Interviewer: How does a binder grip a surface that mixes exposed aromatic rings with lysines and arginines? That is the problem at this site on a winged helix-turn-helix transcriptional regulator from Nocardioides.

The target sequence: MIKVQNISLDPDTRRAWKGQDEVALSRKEFDLVHALITRAGDIVTRDELMRDVWHTSFWTSSKTIDVHLGWVRRKLGDDSRRPHLITTIRGKGLRFEKSEPAA

The starting minibinder, 87 residues long: NEEEEEEDALEMLRFYARNPREIVREIVKGLLKKGIAKSYEEVERIVLKFFRSEVEDYIFKTEKLKRMLKRLEKKFTYYVKEEYKKQ

Here is the predicted structure of the unmutated complex.
Amino acid sequence: MIKVQNISLDPDTRRAWKGQDEVALSRKEFDLVHALITRAGDIVTRDELMRDVWHTSFWTSSKTIDVHLGWVRRKLGDDSRRPHLITTIRGKGLRFEKSEPAA
Amino acid sequence: NEEEEEEDALEMLRFYARNPREIVREIVKGLLKKGIAKSYEEVERIVLKFFRSEVEDYIFKTEKLKRMLKRLEKKFTYYVKEEYKKQ
């Protein structure tokens, strides 16, 4: 069980929670969150995400990552304009925040 | 639940339908640039496999969604051919 902020993941059962409420994530959505949350506080590059989640090194498109990130944000209650869980670091990658940003 | 899964399926199909040519172009260019694929048939197979992997988690229970999926897959096949010619 991995827990950061109010998000919990169980990699063995592939289940996720927001607080006490279970959240249904697709396979790609779960793998995306898992890749980020295990490295919470660190920037995970888009190349690393394509390798770890999509299992490919030939696809350079960030668009599919952004699509799945949008769905993840909706399902986890993250604000796409002012995210508190997953921050986009322009030109570098994504970061799962260890704690809510100061207002 | 089935209603939320159908809405996610619809949203994903609409996303890929918005700019299918550009998505296909990026994948085709990456495959050829990295030397991973060397023939049209190999490029087509890999692009279609990618698309199927993006949709495999969703349940397509309505005839509307099934038709949208088939139509989009045909567009992907067509654009693989067109974008491969440009390389």
């Amino acid at each position: 069980m991995i827990k950061v902020q109010n998000i919990s993941l169980d990699p063995d059962t592939r289940r996720a929670w927001k607080g006490q409420d279970e959240v249904a994530l697709s396979r790609k959505e779960f793998d995306l969150v898992h890749a980020l949350i295990t490295r919470a506080g660190d920037i995970v590059t888009r190349d690393e995400l394509m390798r770890d989640v999509w299992h490919t090194s030939f696809w350079t498109s960030s668009k599919t990552i952004d699509v799945h990130l949008g769905w993840v944000r909706r399902k986890l209650g993250d604000d796409s304009r002012r995210p508190h869980l997953i921050t986009t670091i322009r030109g570098k990658g994504l970061r799962f925040e260890k704690s809510e940003p100061a207002a | 639940n089935e209603e939320e899964e159908e809405e996610d399926a619809l949203e994903m199909l609409r996303f890929y339908a918005r700019n299918p040519r550009e998505i296909v172009r990026e994948i085709v260019k990456g495959l050829l640039k990295k030397g991973i694929a060397k023939s049209y048939e190999e490029v087509e197979r890999i692009v279609l496999k990618f698309f199927r992997s993006e949709v495999e988690d969703y349940i397509f229970k309505t005839e509307k969604l099934k038709r949208m999926l088939k139509r989009l897959e045909k567009k992907f096949t067509y654009y693989v051919k067109e974008e491969y010619k440009k390389q």

Designer: Rings call for nonpolar cover, and charges for polar partners. The binder's first helix lies across target W71, K63, F58 and W59, while its second reaches W54, R27 and K28. All structures and outcomes here come from comparing computed models, not from measurement.

Interviewer: Take E7→Y, in the binder's first helix. What happens?

Designer: It ranks about the same and is not kept. The glutamate has no steady contact, the tyrosine only grazes target R74, and two hydrogen bonds disappear elsewhere.

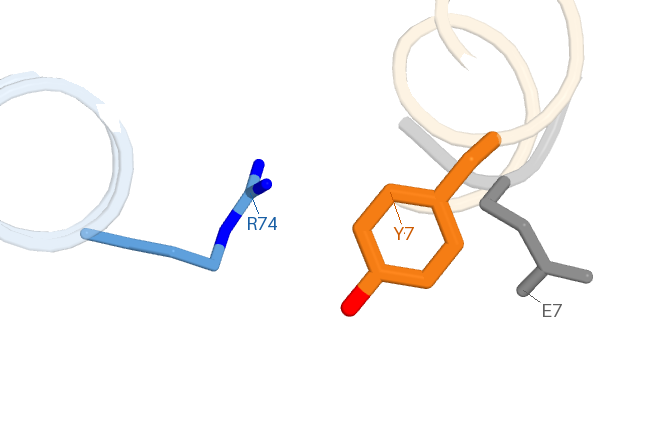
E7→Y beside target R74, with the old side chain gray, the new one orange and target residues blue. Throughout, dashed lines are the polar contacts of just the one model drawn; a bond that most other predictions lack is treated as absent in the text.

Interviewer: And E7→Y together with E22→D in the same helix and I36→K in the following loop?

Designer: This candidate ranks better and becomes the working design. Binder D22 forms a salt bridge with target K63, which the glutamate hardly reached. K36 lies against target F58, as the isoleucine did. Since Y7 alone changes little, the bridge is a plausible cause, though not isolated.

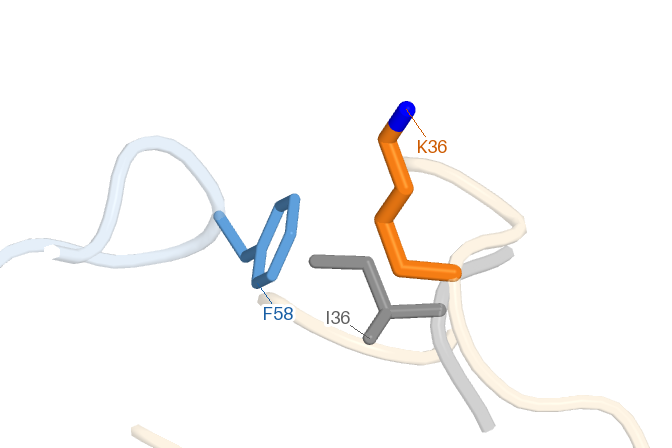
I36→K beside target F58.

Interviewer: What about D22→T and E26→D in the first helix, with Y58→M in the loop after the second?

Designer: It ranks far worse, and the model cannot place the binder reliably. Threonine cannot keep the salt bridge to target K63, and a shorter acid may miss E26's hydrogen bond to target S61. Binder Y58 had only marginal contacts.

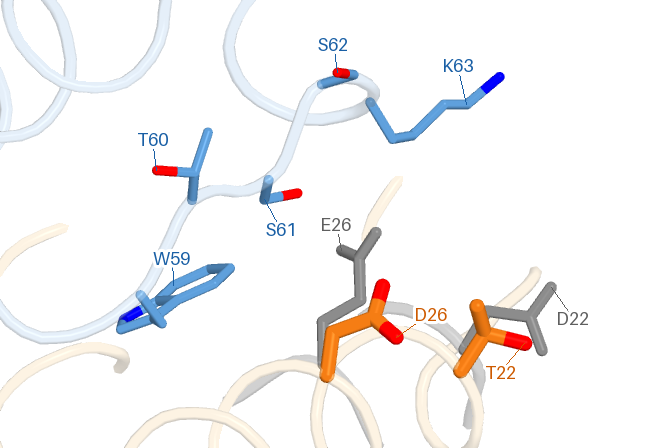
E26→D and D22→T near target W59, S61 and K63.

Interviewer: Suppose G30→R in the first helix joins F50→R and E54→R in the second.

Designer: That is a far poorer predicted binder, with no trustworthy pose. Binder F50 covered target W54, W59 and T64, while E54 bonded to target K28, W54 and H68. G30 sat close to the target's loop rings. Three arginines plausibly bring crowding and repulsion.

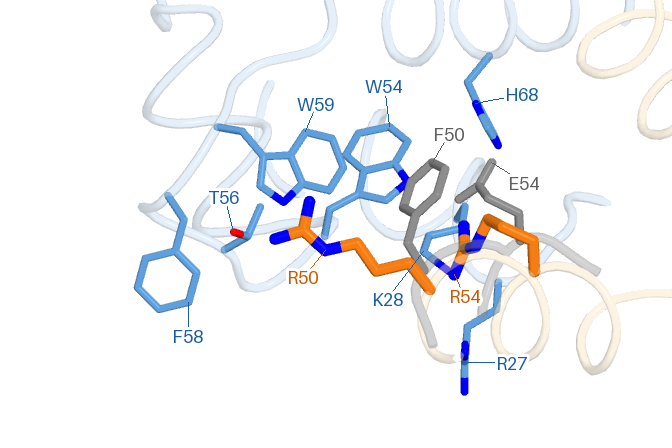
E54→R and F50→R, overlaid on the earlier pose, near target K28, W54, W59 and H68.

Interviewer: How does D8→Y fare, in the first helix?

Designer: It is expected to enhance affinity, and it is kept. The aspartate made salt bridges with target R74 and K75; the tyrosine rests against W71 and K75. Binder Y7 also gains a hydrogen bond to R74. Covering the tryptophan seems worth more than exposed ion pairs, which compete with water.

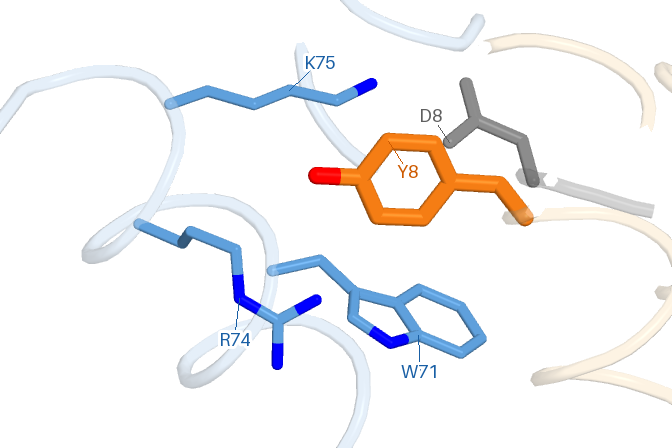
D8→Y beside target W71, R74 and K75.

Interviewer: Now I46→L, F50→Y and S53→W, all in the second helix.

Designer: They are expected to hurt badly, and the pose becomes uncertain. Binder I46 had no steady contact, and S53 made a backbone hydrogen bond to target K28. A bulky tryptophan there, or a hydroxyl in F50's aromatic niche, may fit poorly.

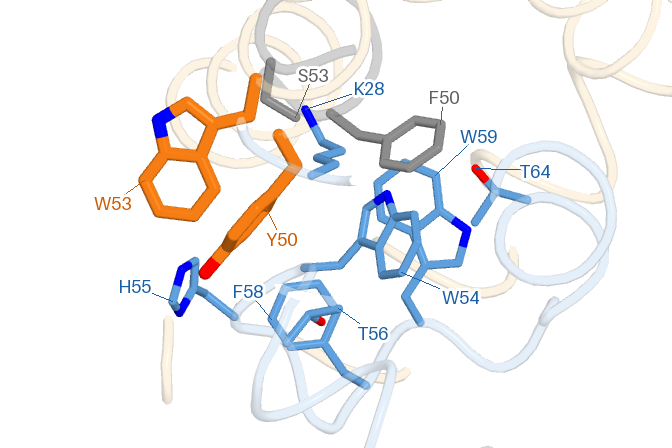
F50→Y and S53→W near target K28, W54, W59 and T64.

Interviewer: What of P20→L, S53→D and T77→I, one in each helix?

Designer: The set ranks better, so all three carry forward. Binder D53 makes salt bridges with target R27 and K28, plus a backbone hydrogen bond to R27, suggesting that an acid suits this basic patch. Binder N19 also engages target K63. Positions 20 and 77 make no steady contact before or after, but could affect the fold.

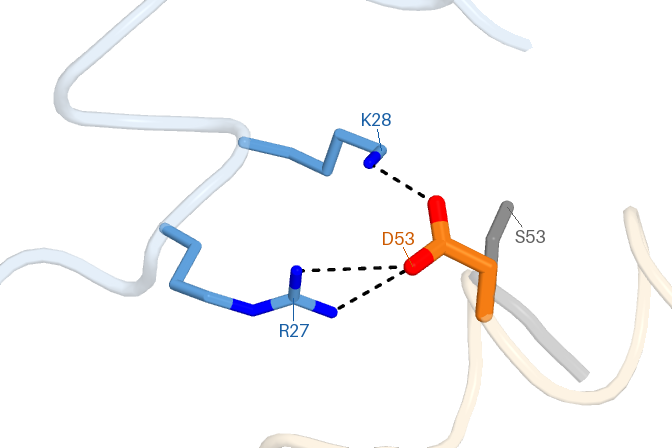
S53→D beside target R27 and K28.

Interviewer: And M12→V in the first helix, with I59→E in the loop after the second?

Designer: This is a better predicted binder and the new working design. Valine sits against target W71 as methionine did, and binder position 59 stays without a steady partner. The contacts do not explain the gain.

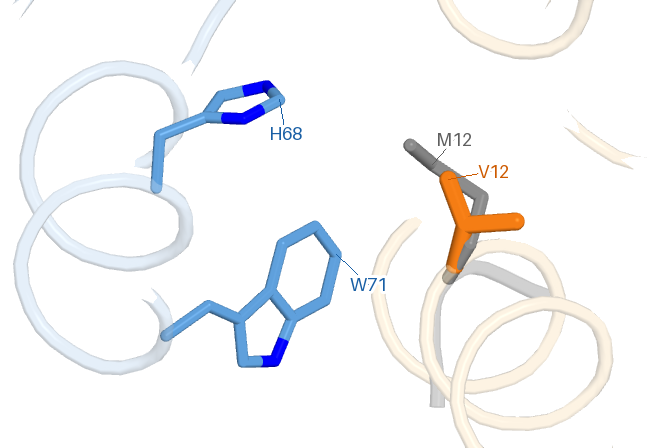
M12→V near target H68 and W71.

Interviewer: Consider Y8→K, I23→A and G30→A, along the first helix.

Designer: The candidate ranks far worse, with no dependable placement. Lysine replaces the ring covering target W71 and puts positive charge near R74 and K75, a likely liability. Binder I23 and G30 only brushed the target, though their size could still matter.

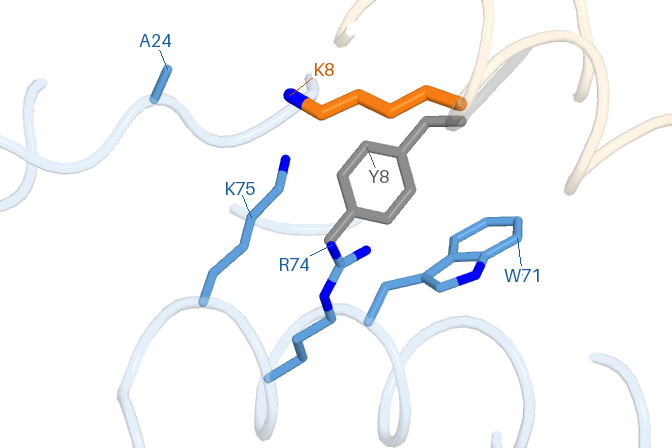
Y8→K near target W71, R74 and K75.

Interviewer: What do F15→K in the first helix and F50→N and E56→K in the second do?

Designer: They are expected to reduce affinity sharply, and no convincing pose emerges. Binder F15 lay against target K63, T64 and V67, F50 against the tryptophans, and E56 paired with target R27. Losing both rings and reversing that charge offers several possible causes.

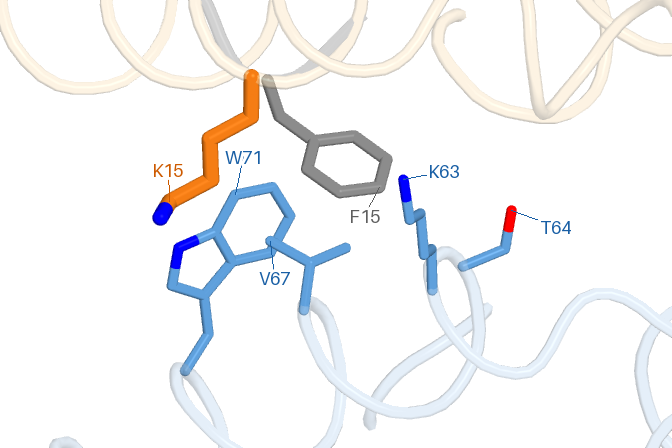
F15→K, overlaid on the earlier pose, near target K63, T64 and V67.

Interviewer: Take D22→N and E26→R in the first helix, and K36→Q in the loop.

Designer: That ranks worse. Neutral N22 loses the salt bridge to target K63. R26 bonds to the backbone of target T60 instead of to S61, while Q36 still meets target F58. The lost charge pair may contribute, but other contacts also slip.

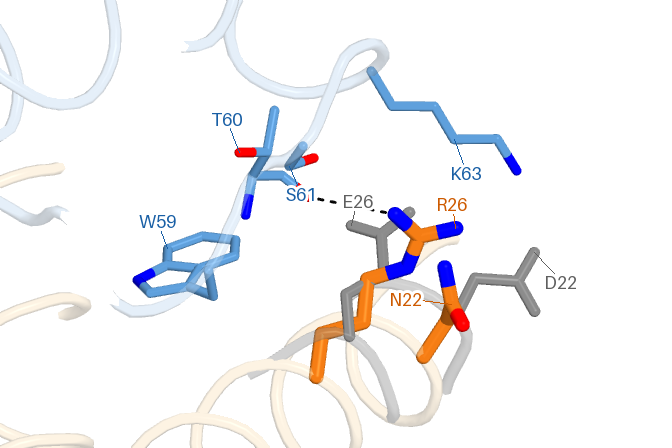
E26→R and D22→N near target T60, S61 and K63.

Interviewer: How about Y7→F and K34→A in the first helix, with Y58→E in the later loop?

Designer: A much poorer predicted binder results. Without its hydroxyl, binder position 7 loses hold of target R74. A34 still touches target F58 but lacks lysine's hydrogen bond to the S57 backbone. Binder position 58 remains marginal. The two missing bonds are reasonable suspects.

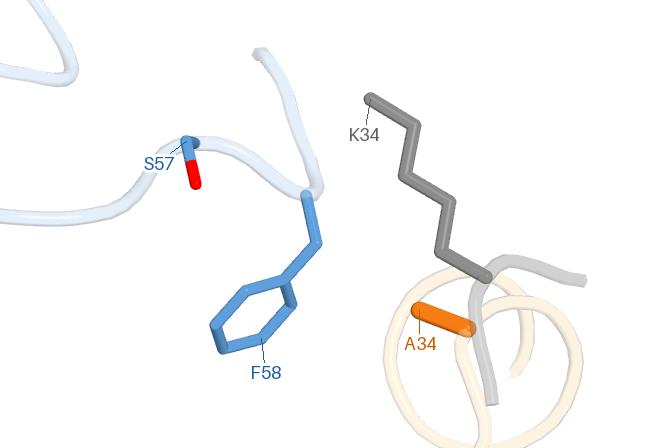
K34→A beside target S57 and F58.

Interviewer: What does I27→Y do by itself, in the first helix?

Designer: It ranks far worse. Isoleucine rested on target W59, and tyrosine reaches F58 too. Yet binder E26 and K34 lose their hydrogen bonds, and F50 loses target T64. The larger ring probably displaces its neighbours.

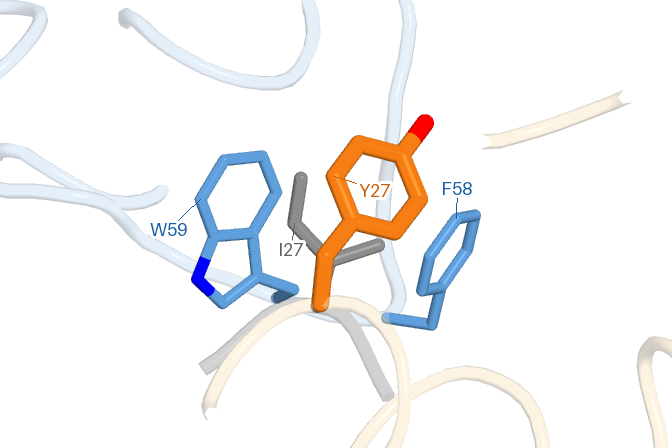
I27→Y beside target F58 and W59.

Interviewer: And E26→P in the first helix with D53→N in the second?

Designer: The pair is expected to hurt greatly. Proline gives up the hydrogen bond to target S61 and may distort the helix. Asparagine keeps a hydrogen bond to target K28, but no salt bridge. Their effects cannot be separated.

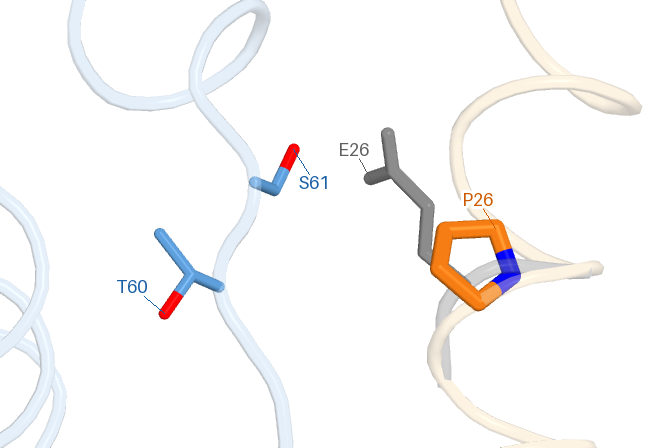
E26→P beside target T60 and S61.

Interviewer: What about I27→V?

Designer: It ranks worse. Valine still meets target W59, but binder K34 loses its bond to the target S57 backbone. With both a larger and a smaller residue falling short, isoleucine's shape seems to seat this helix against the target loop.

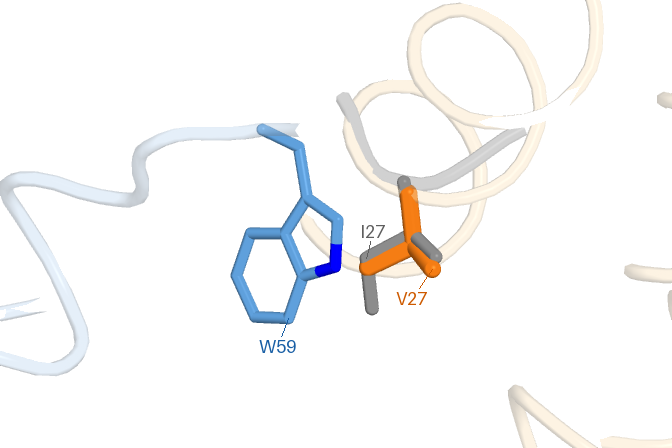
I27→V beside target W59.

Interviewer: And E54→F, in the second helix?

Designer: It is expected to reduce affinity substantially. Glutamate hydrogen-bonded to target W54 and H68; phenylalanine finds no steady partner. Farther off, binder Y7 and Y8 lose target R74 and W71. Those aromatic neighbours apparently need a polar partner here.

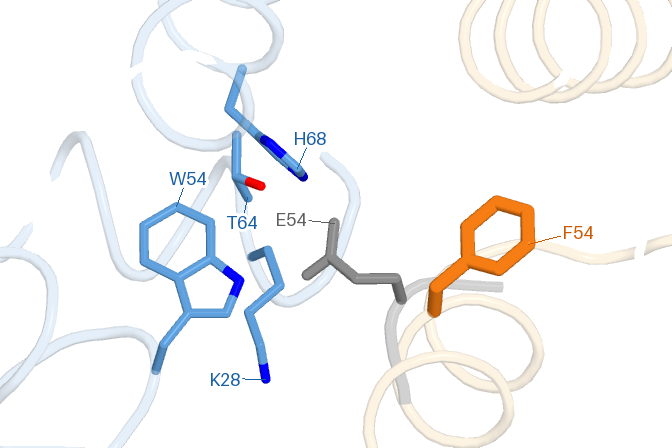
E54→F near target K28, W54 and H68.

Interviewer: How do Y7→F, I23→L and E26→Q fare in the first helix?

Designer: Together they rank worse. Binder F7 lies against target R74 without the hydrogen bond, and Q26 loses the bond to target S61. L23, like isoleucine, makes only glancing contact. Similar shapes may not make up for lost polar interactions.

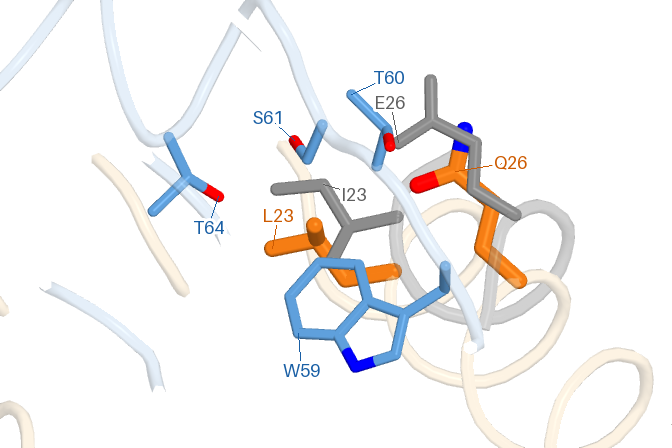
E26→Q and I23→L near target W59, T60, S61 and T64.

Interviewer: What of E26→D, K36→W and E54→R, in the first helix, loop and second helix?

Designer: This ranks far worse, with the binding position unresolved. The replaced residues contacted target S61, F58, and W54 with H68, respectively. Arginine lacks glutamate's hydrogen-bond acceptors and would sit near target K28, but no single edit can be blamed.

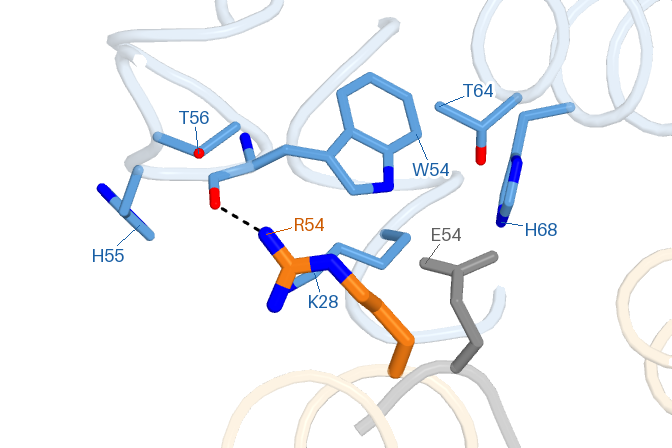
E54→R near target K28, W54 and H68.

Interviewer: Which design comes out best overall?

Designer: The working design carrying E7→Y, D8→Y, M12→V, P20→L, E22→D, I36→K, S53→D, I59→E and T77→I. It ranks far better than the start, with a confidently predicted interface.

Its sequence: NEEEEEYYALEVLRFYARNLRDIVREIVKGLLKKGKAKSYEEVERIVLKFFRDEVEDYEFKTEKLKRMLKRLEKKFIYYVKEEYKKQ

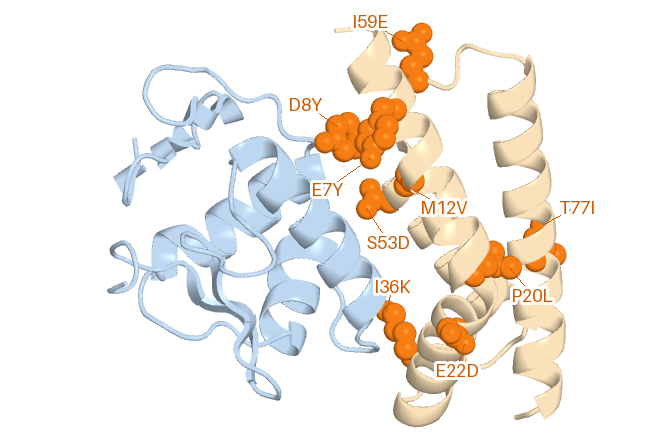
The final complex, with the target pale blue, the binder pale orange and side chains differing from the start as orange spheres.

Interviewer: So what does this target want from a binder?

Designer: The predictions favor nonpolar cover for its rings: binder Y8 and V12 on target W71, I27 and L31 on the F58 and W59 loop, and F50 against W54 and W59. Binder F15 covers target V67.

Around these, they favor acids at binder 53, 56 and 57 facing target R27 and K28, and at 22 facing K63. Hydrogen bonds run from binder E54 to target W54 and H68, E26 to S61, K34 to the S57 backbone, and Y7 to R74.

The clearest warnings, from single edits, are against resizing binder I27 or replacing E54 with a nonpolar ring. Combined edits also caution against disturbing F50, removing acids or adding positive charge opposite the target's basic residues.